# Side-chain replacements in a minibinder against a DUF3783 protein

The target was a DUF3783 domain-containing protein from an unclassified Oscillospiraceae bacterium, and the sequence used may represent a single domain. Its binding site spanned a helical face, an adjacent strand and nearby loops. All structures and binding effects reported here were computed, and none were measured.

Target sequence: MAAGEVVLMYRLEGDRGRKLKMIFVQNGLRIRQIPREEYNQPIGALAGIKEIPRVEEVYDGDELAEEMLVFRGVYGKRLDLLLAQMRKNKVAVNLKAILTEHNVGWSGLQLYEELKKEHEQMHS

Starting 70-residue minibinder: DYVEVTVRRSKKLRKKIKELSKEYGFAISELLDDDEDDPNGEQTYYFAPALNAKTLAMTPEEFKEFIKSQ

Folding the sequences together gives this model.
Amino acid sequence: MAAGEVVLMYRLEGDRGRKLKMIFVQNGLRIRQIPREEYNQPIGALAGIKEIPRVEEVYDGDELAEEMLVFRGVYGKRLDLLLAQMRKNKVAVNLKAILTEHNVGWSGLQLYEELKKEHEQMHS
Amino acid sequence: DYVEVTVRRSKKLRKKIKELSKEYGFAISELLDDDEDDPNGEQTYYFAPALNAKTLAMTPEEFKEFIKSQ
């Protein structure tokens, strides 16, 4: 099992989520399913980075309109192969990000909004 | 399909699970949760057939029972 490889799963609790978990297990990723109440938490805290504190507030707003994945410690060819496996199994997810020093403190909500803006700009 | 089992944390068991996955040709991963550093906590493991596994292996149910017996 590769240490430090994590995937955070947002709005993926149904059949698609189950199929994705199968793929992530086969690739040795540690998995965290993110409940709606934690959408306001920093992605770094959810991914196990101890230096990033959780916030006290509990999110009670709307569900995300779209599925999202956040990867920690998965890069380059390994990430490419993982994404190809997802496509082969018909469970591709549009909104995906890698956890970085730039976004480690962003909430899932903030990341979601940024990914949506980027996606919409590509479809003008 | 994957199989899920939850057991008390043990570094010895974790090492054994990795050895078994190599011997029997199954894939493993872990649930990430907030009590990872608690030695009295529990660890959830996930098991699946490895992408290229062709060996004779325990069924997921047999493996789950073996792990729980530890």

The target's helical face carried Arg18, Lys21, Met22, Val25 and Gln26. Beyond Gly28 and Leu29, the strand presented Arg30, Ile31 and Arg32, with Val6, Ala47, Lys50 and Arg54 also in the site. A script chose the replacements, and each mutant was built on and compared with the current lead, the best design up to that point.

## The binder's N-terminus and the helical face

The first mutant combined Asp1Val and Tyr46Arg, and the predicted call was a large reduction in binding. No reliable pose emerged, so the starting design remained the lead. In that design, binder Asp1 formed a salt bridge with target Arg18, and Tyr46, on the binder's third strand, rested against target Val25 and Ile31. Valine could not supply the negative charge, and arginine would have brought a positive one to a hydrophobic surface. Either change could have been responsible.

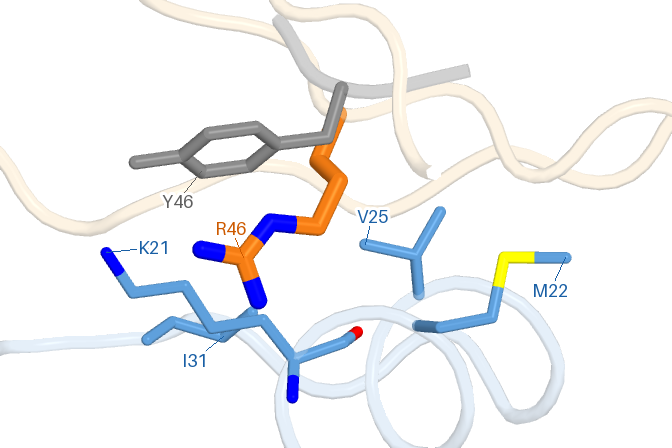
Tyr46Arg laid onto the earlier design's pose, with the old side chain in gray, the new one in orange and target Lys21, Met22, Val25 and Ile31 in blue. Each close-up shows one of several predicted models, with close polar atoms joined by dashes; the text counts only contacts that most of the models share.

With the current lead as the baseline, Tyr2Phe, Arg8Pro, Lys18Glu and Ser29Ala together raised predicted affinity. Phe2 lay against target Arg18, Lys21 and Met22 as tyrosine had, so the hydroxyl appeared dispensable. Ala29, on the binder's second strand, still met target Val25 and Gly28 but gave up serine's hydrogen bond to the Leu29 backbone. Position 8 had no persistent target contact in either form, and helical position 18 lost a marginal one with target Met1. Binder Ala48 and Leu51 also withdrew from target Val25 and Gln26, respectively. The contacts did not explain the gain, and no single replacement could be credited. All four were carried forward.

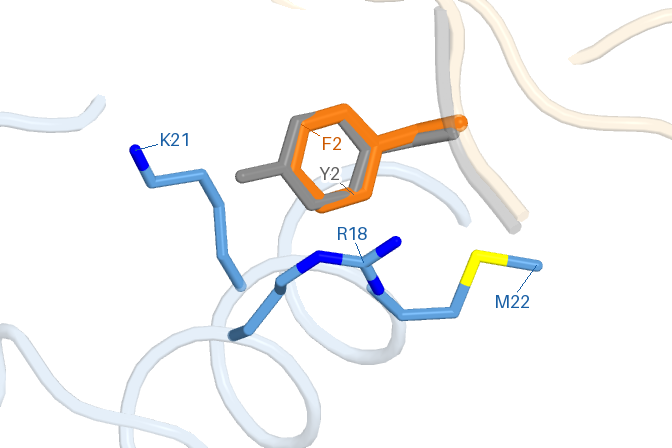
Tyr2Phe beside target Arg18, Lys21 and Met22.

Asp1Leu merited attention because it severely impaired predicted binding. The binder could no longer be placed with confidence, and the mutant was discarded. Leucine has a branched shape similar to that of aspartate but no charge to pair with target Arg18. Since nothing else was changed, the result suggested that the terminal salt bridge helped to hold the binder on the helical face.

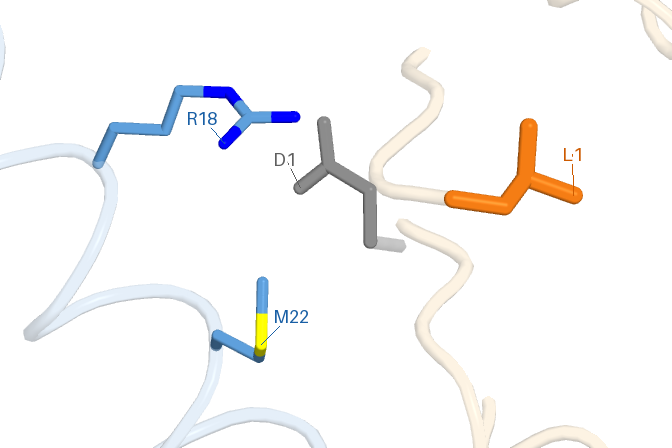
Asp1Leu near target Arg18 and Met22.

## Contacts around target Arg32 and along the helix

The Leu32Glu mutant was evaluated next, and the computed verdict was strongly detrimental. In the lead, Leu32 sat in the loop following the binder's second strand, nestled among target Val6, Ala47, Arg30 and Arg32. Its backbone formed hydrogen bonds with target Ile31 and Arg32. The glutamate mutant gave no dependable pose and was not kept. Although the neighboring arginines might have seemed to invite an acid, this position probably needed a nonpolar group against valine, alanine and the aliphatic parts of the arginine side chains.

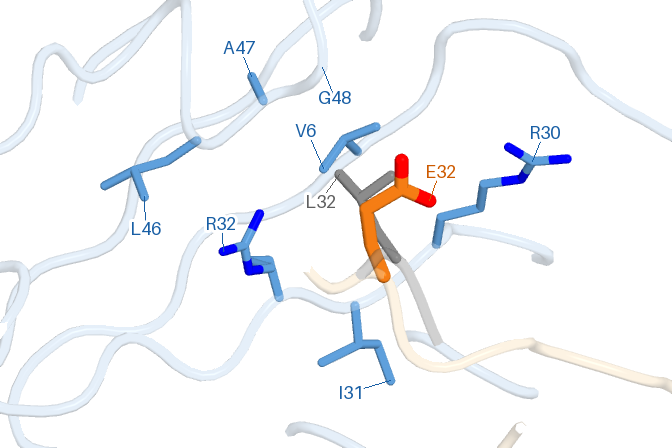
Leu32Glu among target Val6, Arg30, Ile31, Arg32 and Ala47.

For Asp34Glu, the prediction was reduced binding. Asp34, in the same binder loop, formed salt bridges with target Arg32 and Arg54 while lying close to the like charge of target Glu38. Glutamate remained near Glu38 but lost the ion pairs and merely leaned on Arg54. The extra methylene evidently moved the carboxylate out of position, so conserving the charge was not enough. Asp34 was retained.

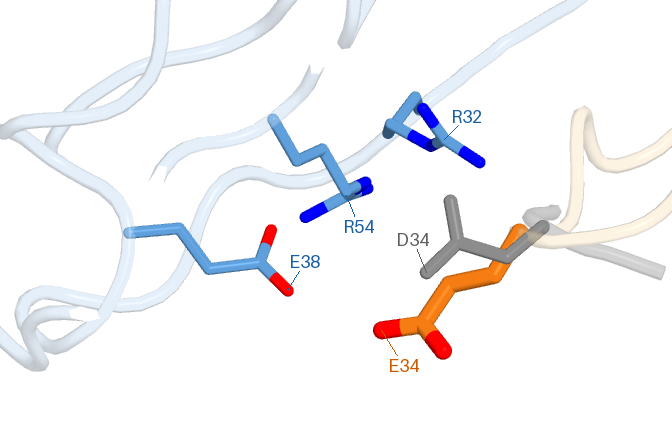
Asp34Glu with target Arg32, Glu38 and Arg54.

Relative to the current lead, Tyr46Asp sharply lowered predicted affinity. The tyrosine ring had lain against target Lys21 and Val25, whereas the mutant had no credible bound arrangement and was dropped. Aspartate could in principle pair with lysine, but it is short and costly to shield from water. The broad nonpolar face of the ring was probably worth more here than a potential ion pair.

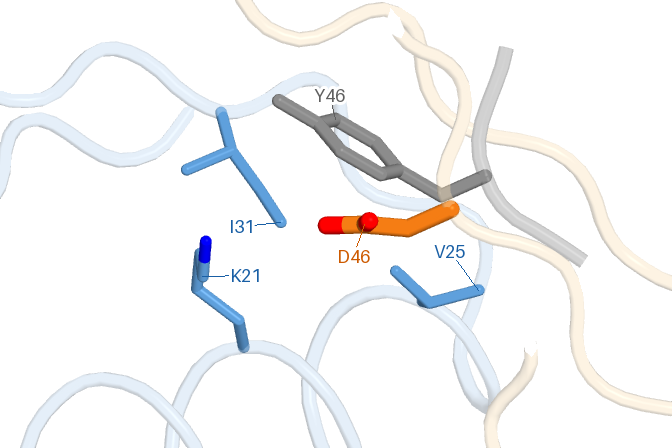
Tyr46Asp facing target Lys21, Val25 and Ile31.

Leu32Met with Ala48Gly was of interest because the pair greatly weakened modelled binding. Met32 kept leucine's contacts with target Val6, Arg30, Arg32 and Ala47, along with the backbone pairing to Ile31, but the backbone hydrogen bond to Arg32 disappeared. On the binder's third strand, Gly48 lost alanine's contact with target Met22 and only grazed Val25. A more flexible side chain at 32 and a glycine within a strand could each have loosened the interface. Their effects were not separated, and neither was adopted.

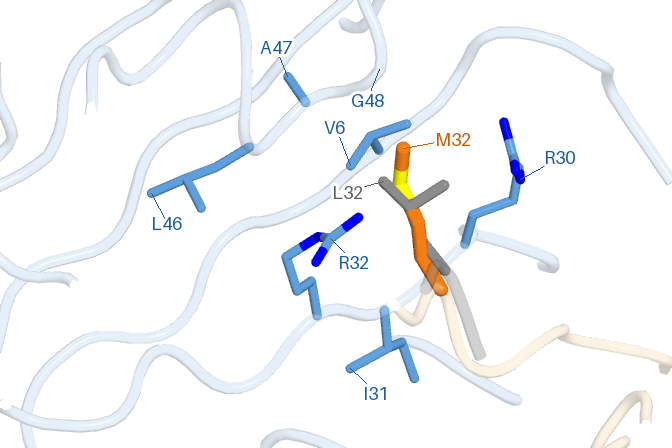
Leu32Met among target Val6, Arg30, Ile31, Arg32 and Ala47.

Assessment of Asp1Ala returned a detrimental prediction. The salt bridge to target Arg18 gave way to a glancing contact with Met22, and the lead stood. The penalty was smaller than with leucine, and a pose survived. Because both a small and a large nonpolar residue did worse than aspartate, loss of the charge was the likely common cause.

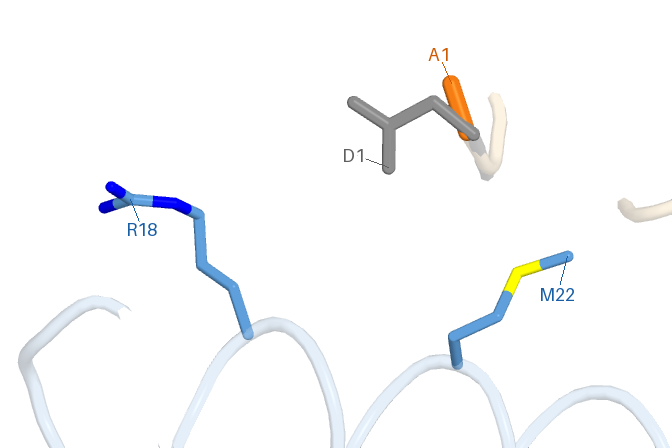
Asp1Ala near target Arg18 and Met22.

## The strand edge and the acidic loop

A mutant carrying Arg14Gln, Ala29Tyr, Leu31Ile and Glu36Tyr was examined, and binding was predicted to fall steeply. It yielded no trustworthy pose and was rejected. In the lead, binder Arg14 and Leu31 only brushed target Met1 and Ile31, respectively. Ala29 fitted against target Val25 and Gly28, where a tyrosine ring may have lacked room, and Glu36 formed salt bridges with target Arg30 and Lys50, which tyrosine could not reproduce. These were plausible causes, but the combination prevented any firm assignment.

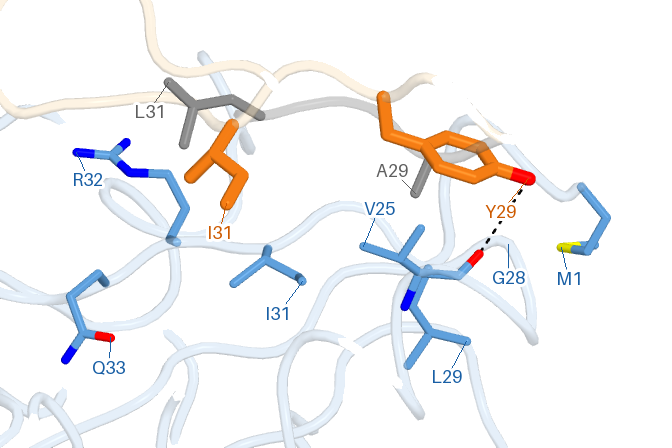
Ala29Tyr and Leu31Ile near target Val25, Gly28, Leu29 and Ile31.

Against the same baseline, Glu36Leu lowered the expected affinity. This mutant altered only the loop acid that paired with target Arg30 and Lys50, and leucine made just faint contact with those residues. A hydrophobic side chain apparently offered little to this basic patch, and Glu36 was kept.

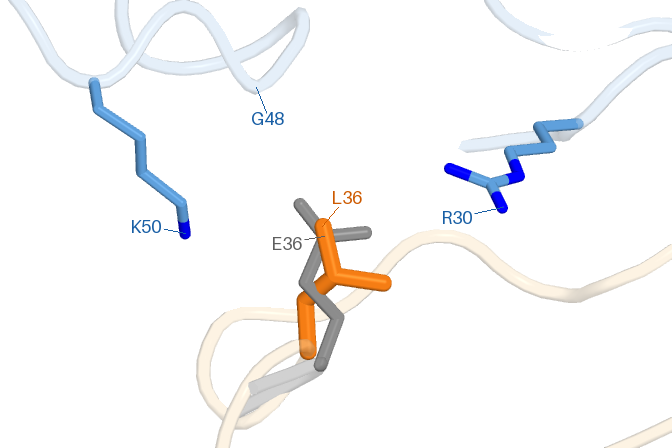
Glu36Leu beside target Arg30, Gly48 and Lys50.

Glu30Asp deserved a look because it impaired predicted binding. On the binder's second strand, both residues made the same backbone pairing with target Ile31. Aspartate also gained contact and a salt bridge with target Arg30, but binder Glu36 lost its salt bridge to target Lys50. The new ion pair may have come at the expense of the surrounding charge network, showing why a local gain should be judged against the whole interface. The replacement was not taken forward.

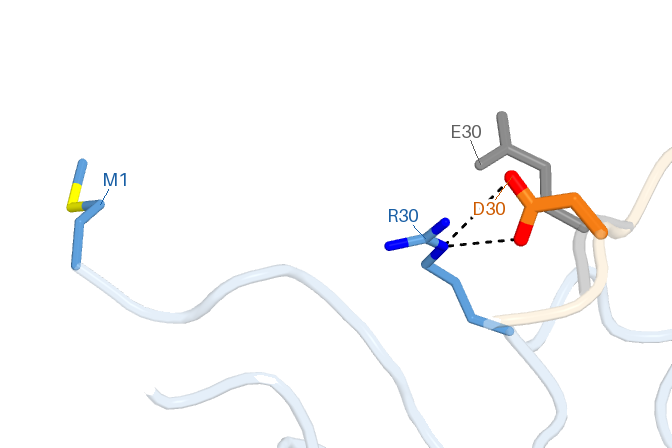
Glu30Asp with target Met1 and Arg30.

The combination of Phe2Tyr, Ile28Leu, Ala29Asn and Asp34Pro was judged strongly detrimental in the model. No consistent pose was found, and the lead was unchanged. Tyr2 restored a residue that had contacted the target helix in the starting design, and Ile28 had only skimmed target Val25 and Gly28. Asn29 put a larger, polar group against those same residues, while Pro34 removed the acid serving target Arg32 and Arg54 and constrained the loop. The last two were the more likely liabilities, although neither was tested alone.

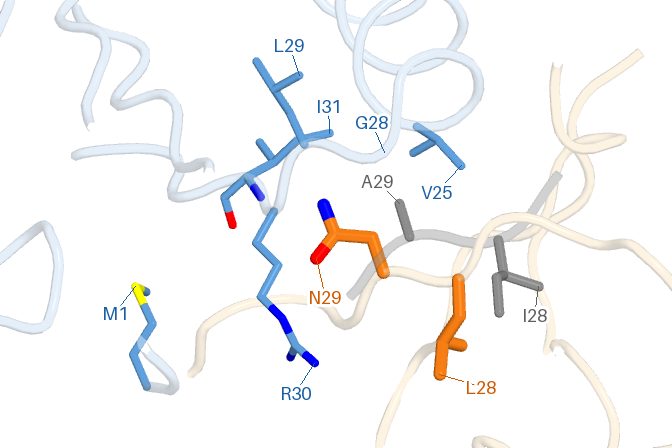
Ala29Asn and Ile28Leu near target Val25, Gly28, Leu29 and Ile31.

## The binder's scaffold and its contact surface

Ser21Ala was then examined, and the predicted call was a large enhancement of binding. Position 21 lay in the binder's first helix, and neither residue made lasting contact with the target. Elsewhere, binder Glu18 came to rest against target Met1, and Leu51 regained its contact with target Gln26. Alanine favors helices more than serine does, so it may have steadied the fold that presented the interface. This mutant became the current lead.

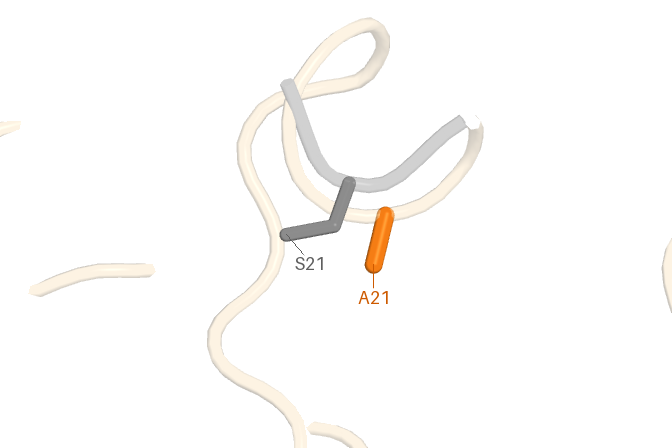
Ser21Ala, with no target residue close enough to be drawn.

Compared with the new lead, Ala27Ile, Glu30Gln, Leu32Phe and Glu36Leu together lowered predicted affinity by a wide margin. The mutant could not be positioned reliably and was set aside. Isoleucine added bulk where Ala27 met target Gln26, and phenylalanine enlarged the side chain facing target Val6 and Ala47. Glu30 and Glu36 both formed salt bridges with target Arg30 in this lead, and both were neutralized. Only Glu36Leu had been shown to be unfavorable on its own.

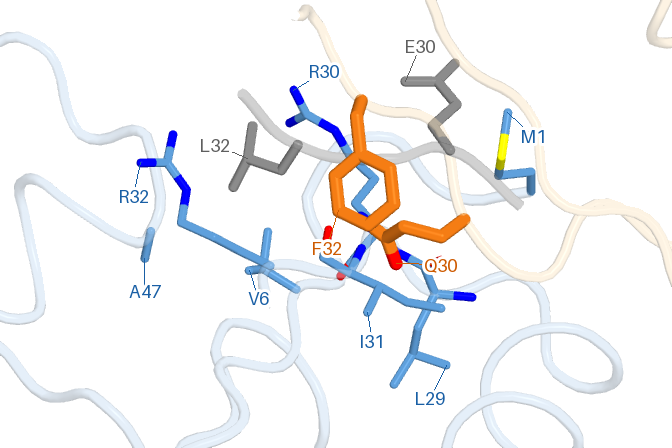
Leu32Phe and Glu30Gln laid onto the earlier design's pose, near target Val6, Arg30, Ile31, Arg32 and Ala47.

The set Asp1Ala, Phe2Trp, Arg14Glu and Leu51Phe was notable because it greatly impaired computed binding. Trp2 still covered target Arg18, Lys21 and Met22, and Phe51 still met target Gln26, so the larger rings reached no new partners. Position 14 lost its slight contact with target Met1, and binder Leu32 lost its backbone hydrogen bond to target Arg32. Ala1 again traded the Arg18 salt bridge for a weak touch on Met22, which probably contributed, given its earlier result. None of the replacements was kept.

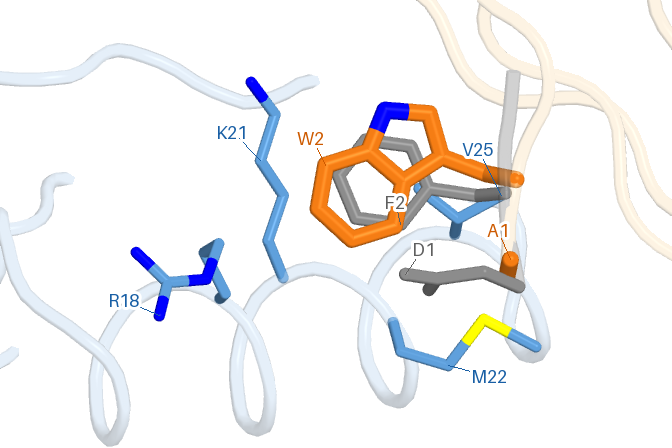
Phe2Trp and Asp1Ala against target Arg18, Lys21, Met22 and Val25.

For the Ile28Leu and Ala29Leu mutant, the modelled verdict was highly detrimental. No convincing pose remained, and the lead was retained. Ile28 had touched target Met1, Val25 and Gly28 only lightly, but its branching near the backbone suited a strand. Ala29 lay directly against Val25 and Gly28. Tyrosine, asparagine and now leucine at 29 had each accompanied loss of the pose, consistent with a tight space, although other replacements were always present.

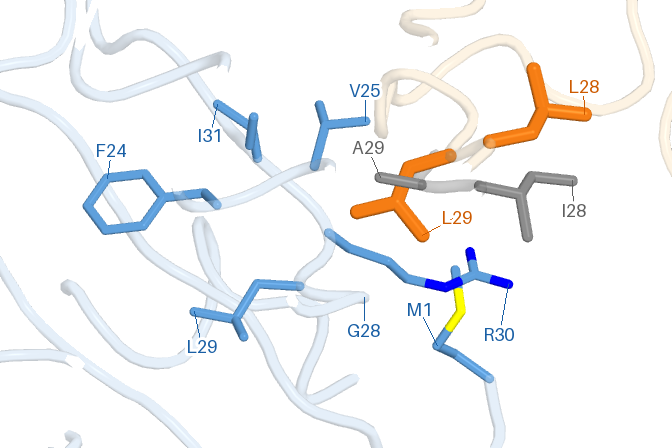
Ala29Leu and Ile28Leu near target Val25, Gly28, Leu29 and Ile31.

Gly25Gln and Thr55Gly were examined together and were predicted to enhance binding. Both positions lay in binder loops and had no sustained target contact before or after replacement. Binder Phe2, however, extended its contacts to target Val25. Altered loop conformations may have adjusted how the binder sat on the target helix, but the contribution of each replacement was unresolved. Both were carried forward.

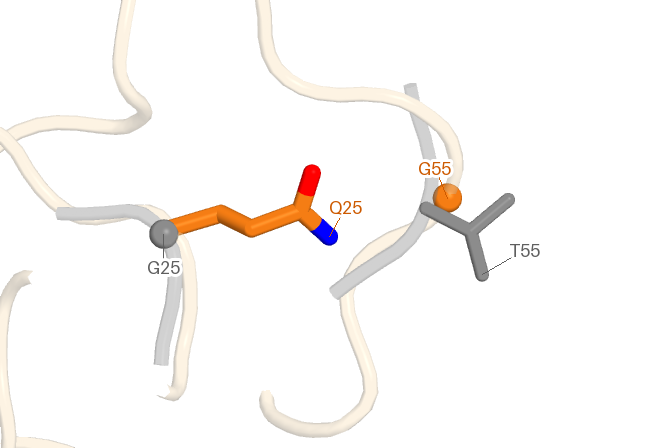
Gly25Gln and Thr55Gly, with no target residue close enough to be drawn.

## The complete interface

The Gly25Gln and Thr55Gly mutant was the best design overall. It also carried Tyr2Phe, Arg8Pro, Lys18Glu, Ser21Ala and Ser29Ala. Its predicted binding was far better than that of the starting design, and its interface was modelled with confidence.

Final sequence: DFVEVTVPRSKKLRKKIEELAKEYQFAIAELLDDDEDDPNGEQTYYFAPALNAKGLAMTPEEFKEFIKSQ

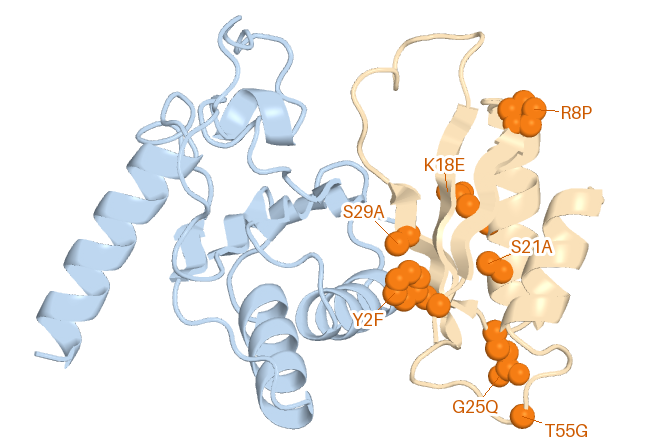
The final complex, with the target in pale blue, the binder in pale orange and the side chains that differ from the start as orange spheres.

The predictions favored a binder that met the target's basic residues with well-placed acids: Asp1 for target Arg18, Asp34 for Arg32 and Arg54, and Glu36 for Arg30 and Lys50. Binder Glu30 and Asp37 added to this network. Length mattered as well as charge, with glutamate preferred at 30 and aspartate at 34.

The favored nonpolar contacts were Phe2 and Tyr46 on the target helix, and Leu32 against target Val6 and Ala47 beside the backbone pairing with Ile31. Small residues at binder positions 27, 29 and 48 completed the surface, though the evidence for them came only from combined replacements or the modelled contacts.

The predictions argued against removing the interface acids, introducing charge at binder position 32 or 46 and, less certainly, adding bulk at 29. They favored preserving these contacts while refining the supporting fold, as with alanine at helical position 21.